# Reading a nanobody's interface with a MarR family regulator

An arginine on a loop was the landmark of this site, offering both a charge to pair with and a long side chain to lie against. It belonged to our target, a DNA-binding MarR family transcriptional regulator from Nocardioides.

Target sequence: MNSGNPAPDGLPEDSAVHEGAAGARVDDLDQRLAAAVERMGHVTRTMLLRQAYAEGVSPLQHQLLLRVRALDGRARGSDLATELDVSQATASEALSALRRKELVEKVQDPADRRNVVYSLTASGEELSERLTQWDGPLTARLGEVPEADKATTLRVLLGLVADLHGEGVVSVARTCLTCVFFADGSAGTGLPYRCDLLQVDFDDAHLRVDCAEHQPRSAAS

Starting nanobody: QVQLVESGGGLVQTGGSLRLSCAASGRTFSRNAMGWFRQAPGKEREFVSSIFSSDGVTFYANSVKGRFTISRDNAKNTVYLQMNSLKAEDTAVYYCAASRPSPKAKNALELYGYWGQGTQVTVSS

In silico complex, binder last:
């Protein structure tokens, strides 16, 4: 609701210096942060769209190729739909288009022959490698930001993703913060976090956004 | 055929340095986590260091943090371990490993599905 929202409070003014109650004024730091995140979402979507069109794929096809690449032989169609928060029909149609483009193929899962998974073809491998670079303009700018600011920002953003995942807003979050192996408050090392899979301690700057070894707490015991 | 080959081991005095290399062949490992493990006589193989593929994040066992540095060169399909300030307790066979994602992995050893044959590092006083 915050897109140019005006009104709640018809007040004869003024009160509070900023502007009357009806404007698009944002006094609340939380609201300004949410607006900034929304603007960054537009920025990243724009960069992804530009690269997808340059490579002759749709934005969904772009994302699917990257997910099939990341899952490396374990990409079931239902899992892909869930991860990208689209219907199974939408995912199936896009995967069929990628198969017609000879960028992906269906194969039997070597670990369970009853299941069919998607894998990249040689052409799909080459294209997906180029598609990983969609965020170059953003990462170039982040290279100029102080490390401490980036580490704090990463922790805050991943914490929000984890919380919203816990509330059901998004279906998949493969960050350390939702992982069965993650422990907060490791003892005796001066670092706040531990990964029990690797048996290492780490800090905010080393939090993973999308860990290939992630096991969710709700699905794993 | 997939192969990881370690090199650079040897005999070195306490306080010295060695650089290990692990050349991969038979496939590209640019999308895999790569790591180093070591096994001293009579002990279990233990995690030393890893470097993750997509984000370049590195991790170190507490016993080597600050002394060892992992790096990778994806163009050469090679991972390195620079070992400085070596101690007698660093004496071990060092193994290079590459990840193979598994939903059943419960520890670092189970995470890595590709292994080299090892290179000996001996630190003498």
């Amino acid at each position: 609701m915050n897109s140019g929202n005006p009104a709640p409070d018809g007040l004869p003014e003024d009160s509070a210096v900023h502007e009357g109650a009806a404007g698009a004024r944002v006094d609340d730091l939380d609201q300004r942060l949410a607006a900034a995140v929304e603007r960054m979402g537009h920025v990243t979507r724009t960069m992804l769209l530009r690269q997808a069109y340059a490579e002759g794929v749709s934005p969904l096809q772009h994302q699917l190729l990257l997910r099939v690449r990341a899952l490396d032989g374990r990409a079931r169609g239902s899992d892909l739909a869930t991860e990208l928060d689209v219907s199974q029909a939408t995912a199936s149609e896009a995967l069929s288009a990628l198969r017609r483009k000879e960028l992906v193929e269906k194969v039997q899962d070597p670990a369970d022959r009853r299941n069919v998974v998607y894998s990249l073809t040689a052409s799909g491998e080459e294209l997906s490698e180029r598609l990983t670079q969609w965020d170059g303009p953003l990462t170039a700018r982040l290279g100029e930001v102080p490390e401490a600011d980036k580490a704090t920002t990463l922790r805050v953003l991943l914490g929000l993703v984890a919380d919203l995942h816990g509330e059901g807003v998004v279906s998949v979050a493969r960050t350390c913060l939702t992982c069965v192996f993650f422990a907060d408050g490791s003892a005796g090392t001066g670092l706040p976090y531990r990964c029990d899979l690797l048996q290492v301690d780490f800090d905010d700057a080393h939090l993973r956004v999308d860990c290939a070894e992630h096991q969710p707490r709700s699905a794993a015991s | 055929q997939v192969q990881l080959v370690e090199s650079g081991g040897g005999l070195v005095q306490t306080g010295g340095s060695l650089r290990l290399s692990c050349a991969a062949s038979g496939r590209t490992f640019s999308r895999n986590a790569m790591g180093w493990f070591r096994q001293a006589p009579g002990k279990e193989r233990e995690f030393v260091s890893s470097i993750f593929s997509s984000d370049g994040v590195t991790f170190y066992a507490n016993s080597v943090k600050g002394r060892f540095t992992i790096s990778r060169d994806n163009a050469k399909n090679t991972v390195y371990l620079q070992m400085n300030s070596l101690k007698a307790e660093d004496t071990a066979v060092y193994y290079c490993a590459a990840s193979r994602p598994s939903p059943k992995a419960k520890n670092a050893l189970e995470l890595y599905g590709y292994w080299g044959q090892g290179t000996q590092v001996t630190v003498s006083s």

Every structure and binding outcome here was predicted by computer, not measured. Numbering runs sequentially along each chain, without an antibody scheme.

At the start, the binder's CDR2 surrounded that arginine, Arg208, with Phe52, Asp55 and Val57, while its Phe59 covered the target's hydrophobic Leu198, Val200 and Phe202. CDR3 reached target Leu197, Glu213 and Gln215, and CDR1 met target Glu125. Each round was compared with the reference, meaning the best design so far, and only mutations that ranked higher were kept.

## The CDR2 aromatic and the CDR3 loop

Round 1 tried F52W, where the binder's Phe52 lay against target Leu198 and Arg208. It ranked lower. No reliable pose emerged, perhaps because the larger indole ring fitted poorly there.

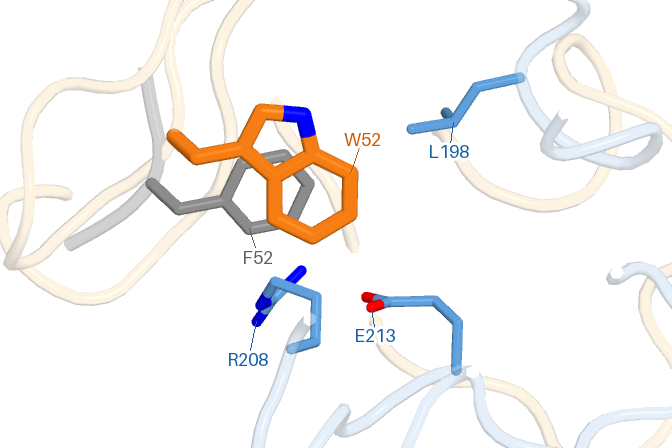
F52W beside target Leu198, Arg208 and Glu213, with the old side chain gray, the new one orange and target residues blue. The close-ups each come from a single predicted structure, whose polar contacts are dashed; only those that persist from model to model count as bonds in the text.

Round 2 brought A105S+K106Y to CDR3. The Ala105 backbone hydrogen-bonded to target Gln215, and Lys106 grazed target Phe181, Asp196 and Leu197. The calculation strongly disfavored the pair. The binder could not be placed with confidence, so neither mutation could be singled out.

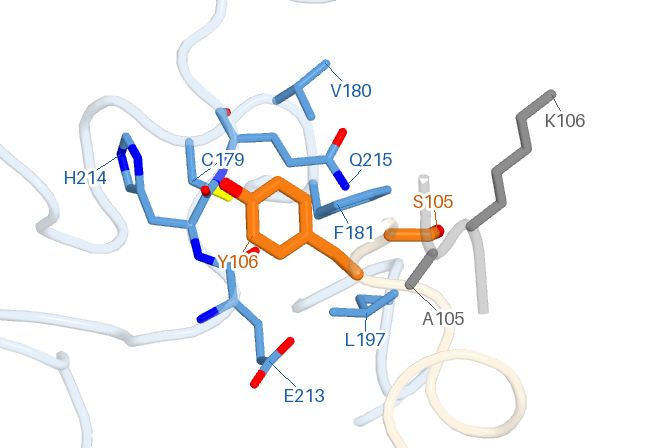
A105S+K106Y laid onto the earlier pose, near target Phe181, Leu197 and Gln215.

Round 3 made P103S, at a CDR3 proline whose backbone hydrogen-bonded to target Gln215. This was predicted to be helpful and became the reference. Serine kept that bond, and binder Ser54 gained one to target Arg208. Releasing proline's constraint may have let the binder settle differently.

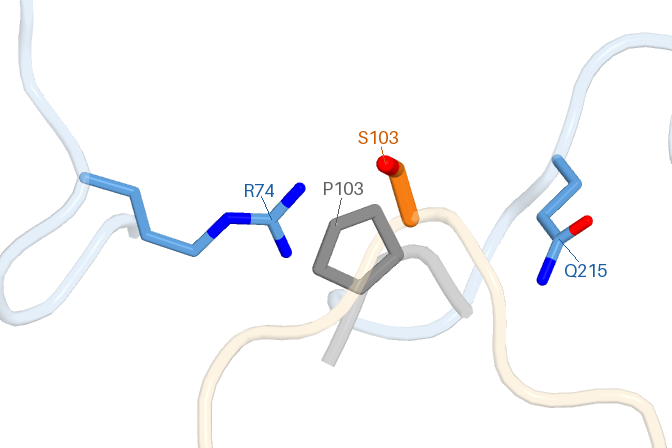
P103S with target Arg74 and Gln215.

Round 4 tested S102D+S103Y, where Ser102 brushed target Arg74 and Ser103 held the backbone bond to Gln215. The variant ranked lower. Aspartate formed no salt bridge with Arg74, and tyrosine found no lasting contact, so the lost bond was a plausible cost.

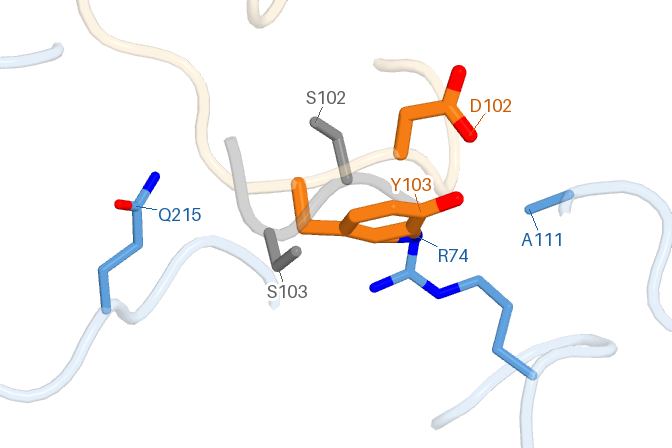
S102D+S103Y near target Arg74 and Gln215.

Round 5 introduced L111M, at a CDR3 leucine resting on target Glu213. It was predicted to be very harmful. With no dependable pose, there were no contacts to explain why.

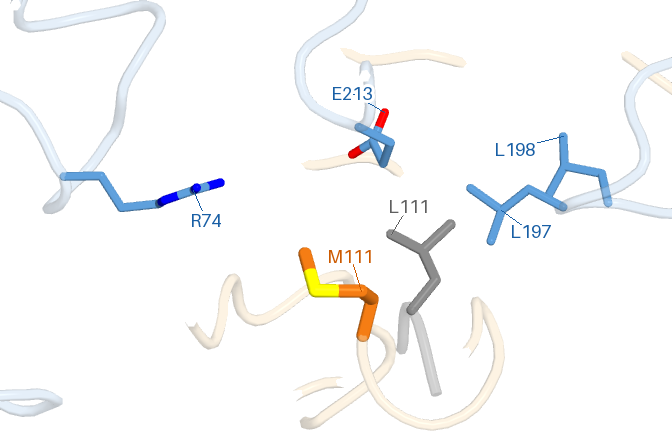
L111M laid onto the earlier pose, near target Leu197, Leu198 and Glu213.

## Around Arg208 and Glu213, and the flanking loops

Round 6 combined F52Y+S99R. Phe52 lay against target Leu198 and Arg208, while Ser99 in CDR3 scarcely reached target Glu213. The pair ranked higher and was carried forward. Tyr52 contacted Arg208 and Glu213, and Arg99 formed a salt bridge with Glu213, despite the target's positive Arg74 nearby. Binder Ser102 and Leu111 gained packing, while Ser54 lost its hydrogen bonds. The new charge pair was a likely contributor, though it was not isolated.

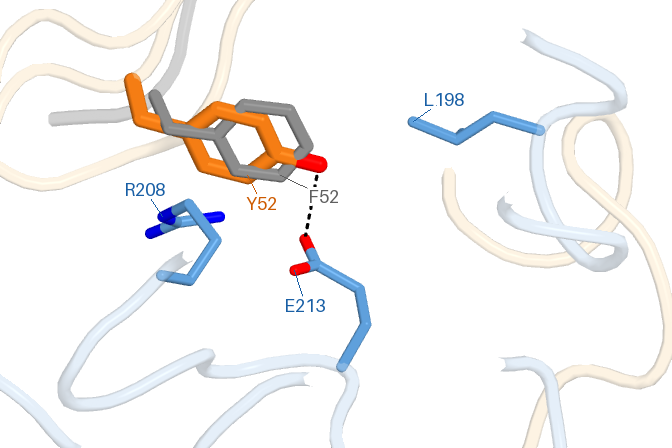
F52Y among target Leu198, Arg208 and Glu213.

Round 7 tried R31F+A105S. Arg31 in CDR1 formed salt bridges with target Asp72 and Glu125, and Ala105 bonded through its backbone to target Gln215. The calculation disfavored the change. Phe31 had no stable partner, and Ser105 only skimmed the surface, so either loss could have mattered.

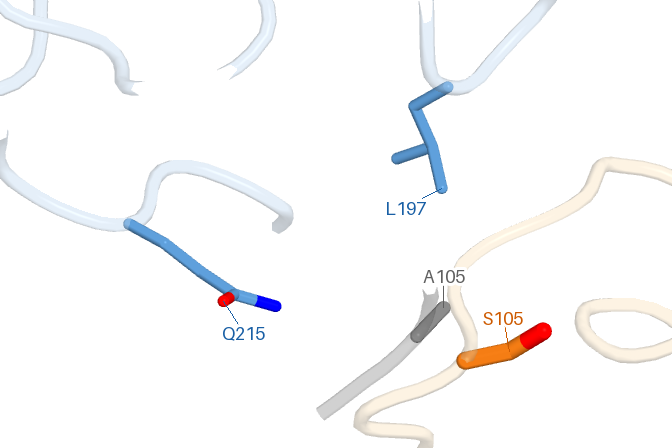
A105S with target Leu197 and Gln215.

Round 8 made S30Y+S50Y, at binder serines lightly touching target Arg69 and Leu198, respectively. It ranked far lower. Tyr30 made no steady contact, although Tyr50 leaned on Leu198 and hydrogen-bonded to target Glu213. Binder Asp55 and Ser102 lost their packing on target Arg208 and Arg74, suggesting that the added bulk disturbed the fit.

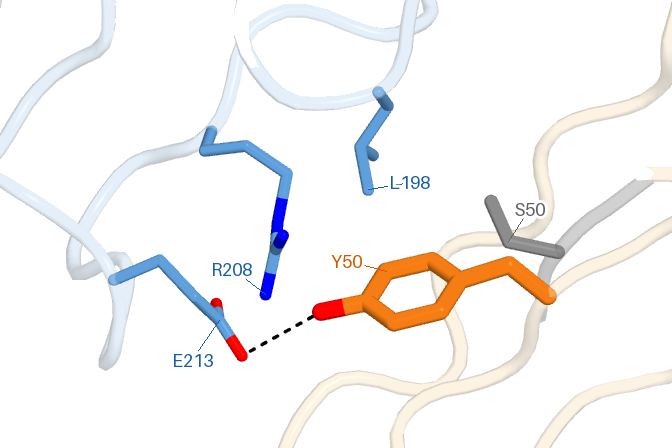
S50Y near target Leu198, Arg208 and Glu213.

Round 9 tested T28I+Y52F. Thr28 in CDR1 had no regular partner, while Tyr52 rested on target Arg208 and Glu213. This was predicted to be harmful. Ile28 remained unengaged, Phe52 traded Glu213 for Leu198, and binder Leu111 lost target Leu197. A polar ring may have suited position 52 better, though T28I could have contributed.

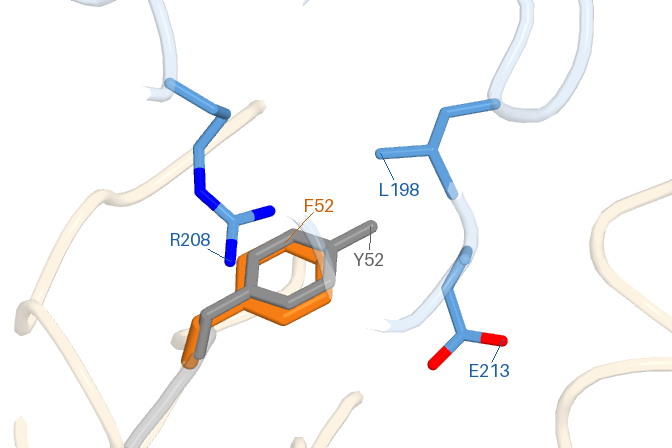
Y52F beside target Leu198, Arg208 and Glu213.

Round 10 introduced N107G, at a CDR3 asparagine that grazed target Leu197. It ranked lower. Glycine kept that faint touch, but binder Val57 and Ser102 lost their packing on target His206 and Arg74. Perhaps the loop had become too flexible.

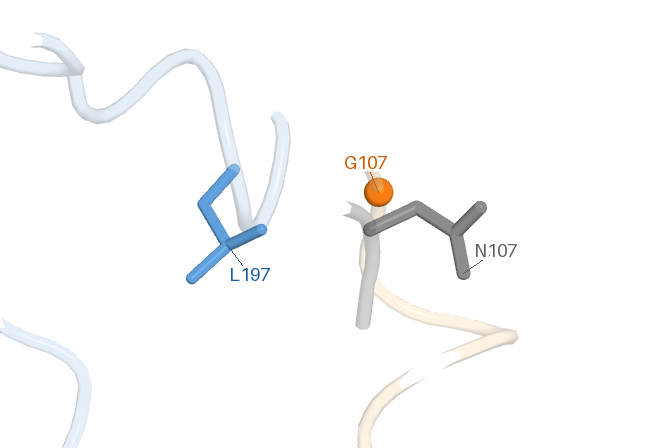
N107G next to target Leu197.

Round 11 paired Y52H+Y112F. Tyr52 lay against target Arg208 and Glu213, whereas Tyr112 had no persistent target contact. The calculation favored the pair, making it the reference. His52 stayed on Arg208, Phe112 remained unengaged, and binder Leu111 lost target Leu197. A compact polar ring may have suited the site, but the contacts did not explain the gain or assign it to either mutation.

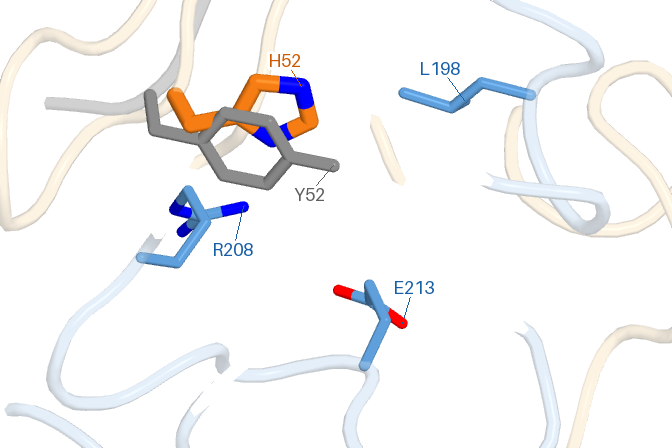
Y52H with target Leu198, Arg208 and Glu213.

## The salt bridges and the hydrophobic patch

Round 12 tried R99H+A105I, altering the binder's salt bridge partner for Glu213 and its backbone partner for Gln215. The design ranked much lower. Ile105 kept the bond and added packing on target Leu197, and binder Arg27 paired with target Asp72, but His99 hardly reached Glu213. The likelier cost was exchanging arginine for a shorter, mostly neutral side chain.

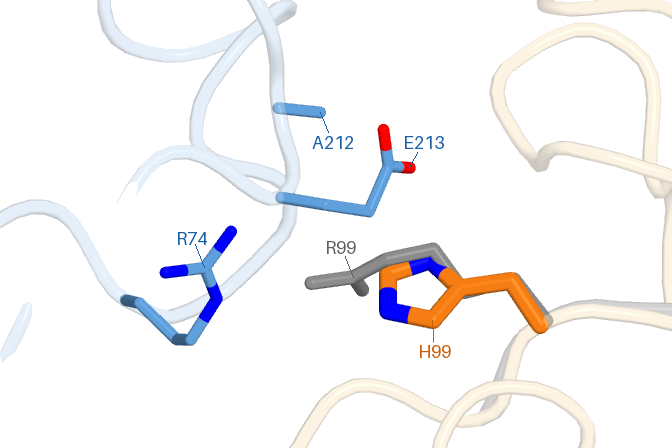
R99H near target Arg74, Ala212 and Glu213.

Round 13 combined R31G+F59W. Arg31 engaged target Arg69, Asp72 and Glu125, while Phe59 covered target Leu198, Val200, Phe202 and Arg208. This was predicted to be very harmful. Trp59 kept those partners and added Cys195, but Gly31 lost the salt bridges, and binder Val57, Arg99 and Ala108 each lost packing. As in round 7, removing Arg31 was suspect, although tryptophan's bulk may also have hurt.

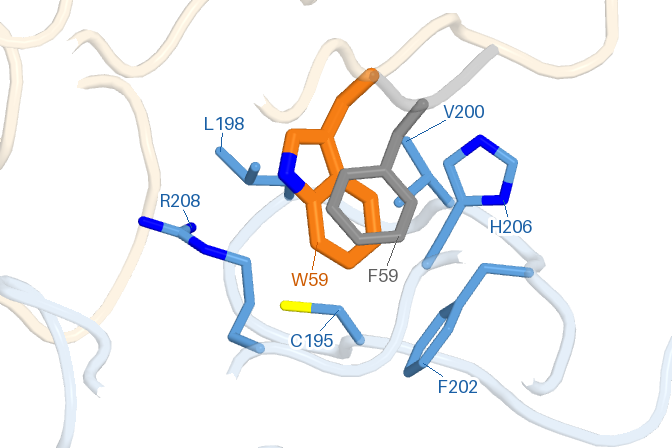
F59W with target Cys195, Leu198, Val200, Phe202 and Arg208.

## CDR3 along Leu197, and the CDR1 edge

Round 14 made K104R+K106P. Lys104 rested on target Gln215, and Lys106 skimmed target Phe181, Asp196 and Leu197. The calculation disfavored it. Arg104 kept Gln215 and Pro106 remained marginal, so the contacts offered little explanation. Proline might have strained the loop.

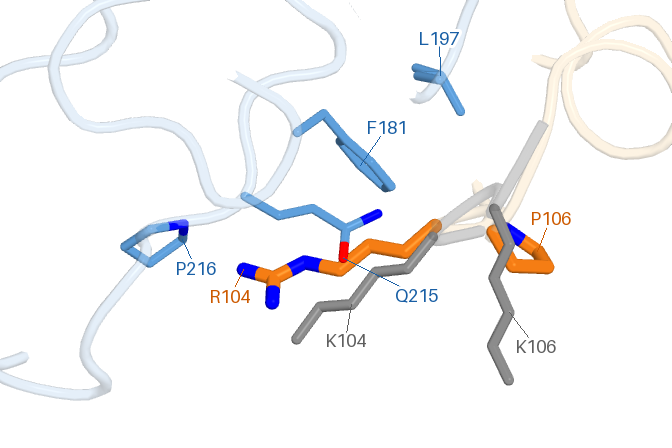
K104R+K106P near target Phe181, Leu197 and Gln215.

Round 15 tested L111M on the current reference, where Leu111 still rested on target Glu213. It ranked higher and was kept. Methionine held the same partner, while framework Phe47 gained target Leu198 and binder Arg31 lost packing on target Arg69. Recall that this mutation ranked far lower in round 5. His52, Arg99 and Phe112 had arrived since, and may have created a setting that suited a flexible side chain.

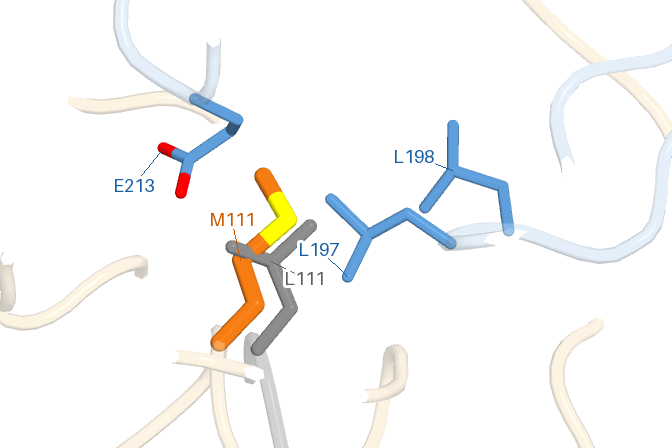
L111M beside target Leu197, Leu198 and Glu213.

Round 16 introduced A108R. Ala108 shared a backbone hydrogen bond with target Leu197 and nestled against Leu198. The mutation was predicted to be harmful. Arginine kept both contacts and added hydrogen bonds to target Gln199 and the Leu198 backbone. Packing grew elsewhere too, but binder Arg31, Phe47 and Lys65 each lost some, hinting that the long side chain shifted the binder.

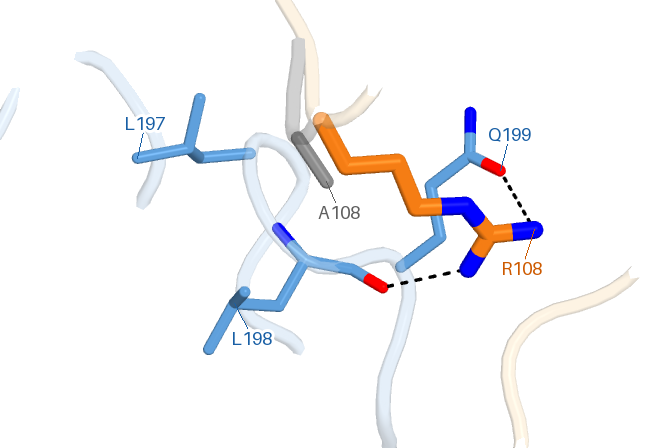
A108R with target Leu197, Leu198 and Gln199.

Round 17 tried R27K, at a CDR1 arginine that just reached target Glu125. It was predicted to be harmless, ranking about level, and the reference stayed. Lys27 made no lasting contact, and binder Arg31 moved its packing from Glu125 to Arg69. Position 27 was probably too peripheral for this conservative change to matter.

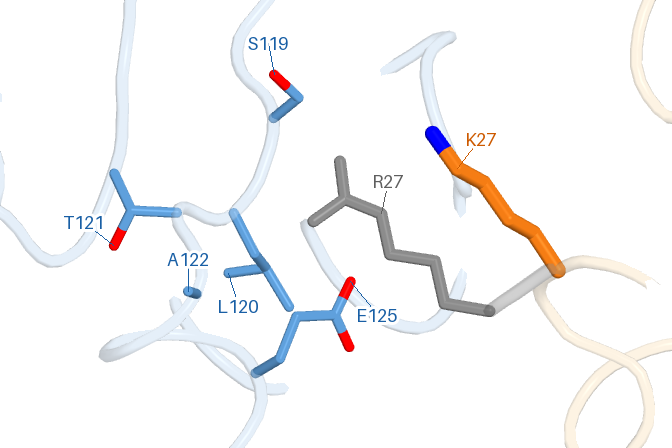
R27K near target Thr121, Ala122 and Glu125.

## The interface as a whole

The best design came from round 15 and ranked far higher than the start, with a confidently predicted interface. It carried F52H+S99R+P103S+L111M+Y112F.

Final sequence: QVQLVESGGGLVQTGGSLRLSCAASGRTFSRNAMGWFRQAPGKEREFVSSIHSSDGVTFYANSVKGRFTISRDNAKNTVYLQMNSLKAEDTAVYYCAARRPSSKAKNALEMFGYWGQGTQVTVSS

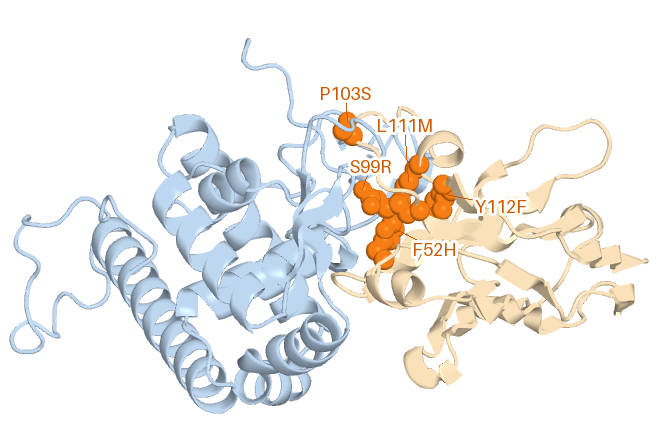
The final complex, with the target pale blue, the binder pale orange and side chains that differ from the start as orange spheres.

So what did this target want? Around its Arg208, the predictions favored a modest polar ring at binder position 52, alongside a hydrogen bond from Ser54, a negative charge from Asp55 and packing from Val57. Binder Phe47 and Phe59 covered the hydrophobic patch, while framework Asn62 and Lys65 hydrogen-bonded to target Asp201, though most of these supporting positions were never varied.

For the target's other acidic residues, the predictions favored long, positive side chains: binder Arg31 for Asp72 and Glu125, and Arg99 for Glu213. In CDR3, they favored serine at 103 and a small residue at 108, with backbone bonds from Ala105 and Ala108 intact. Methionine at 111 was favored only in the later setting.

The calculation disfavored designs that removed those arginines, put bulkier residues at 50, 52, 59 or 108, or introduced proline at 106 or glycine at 107, although many of these mutations came in pairs. Extra local contacts often failed to raise a design's rank when established ones were lost.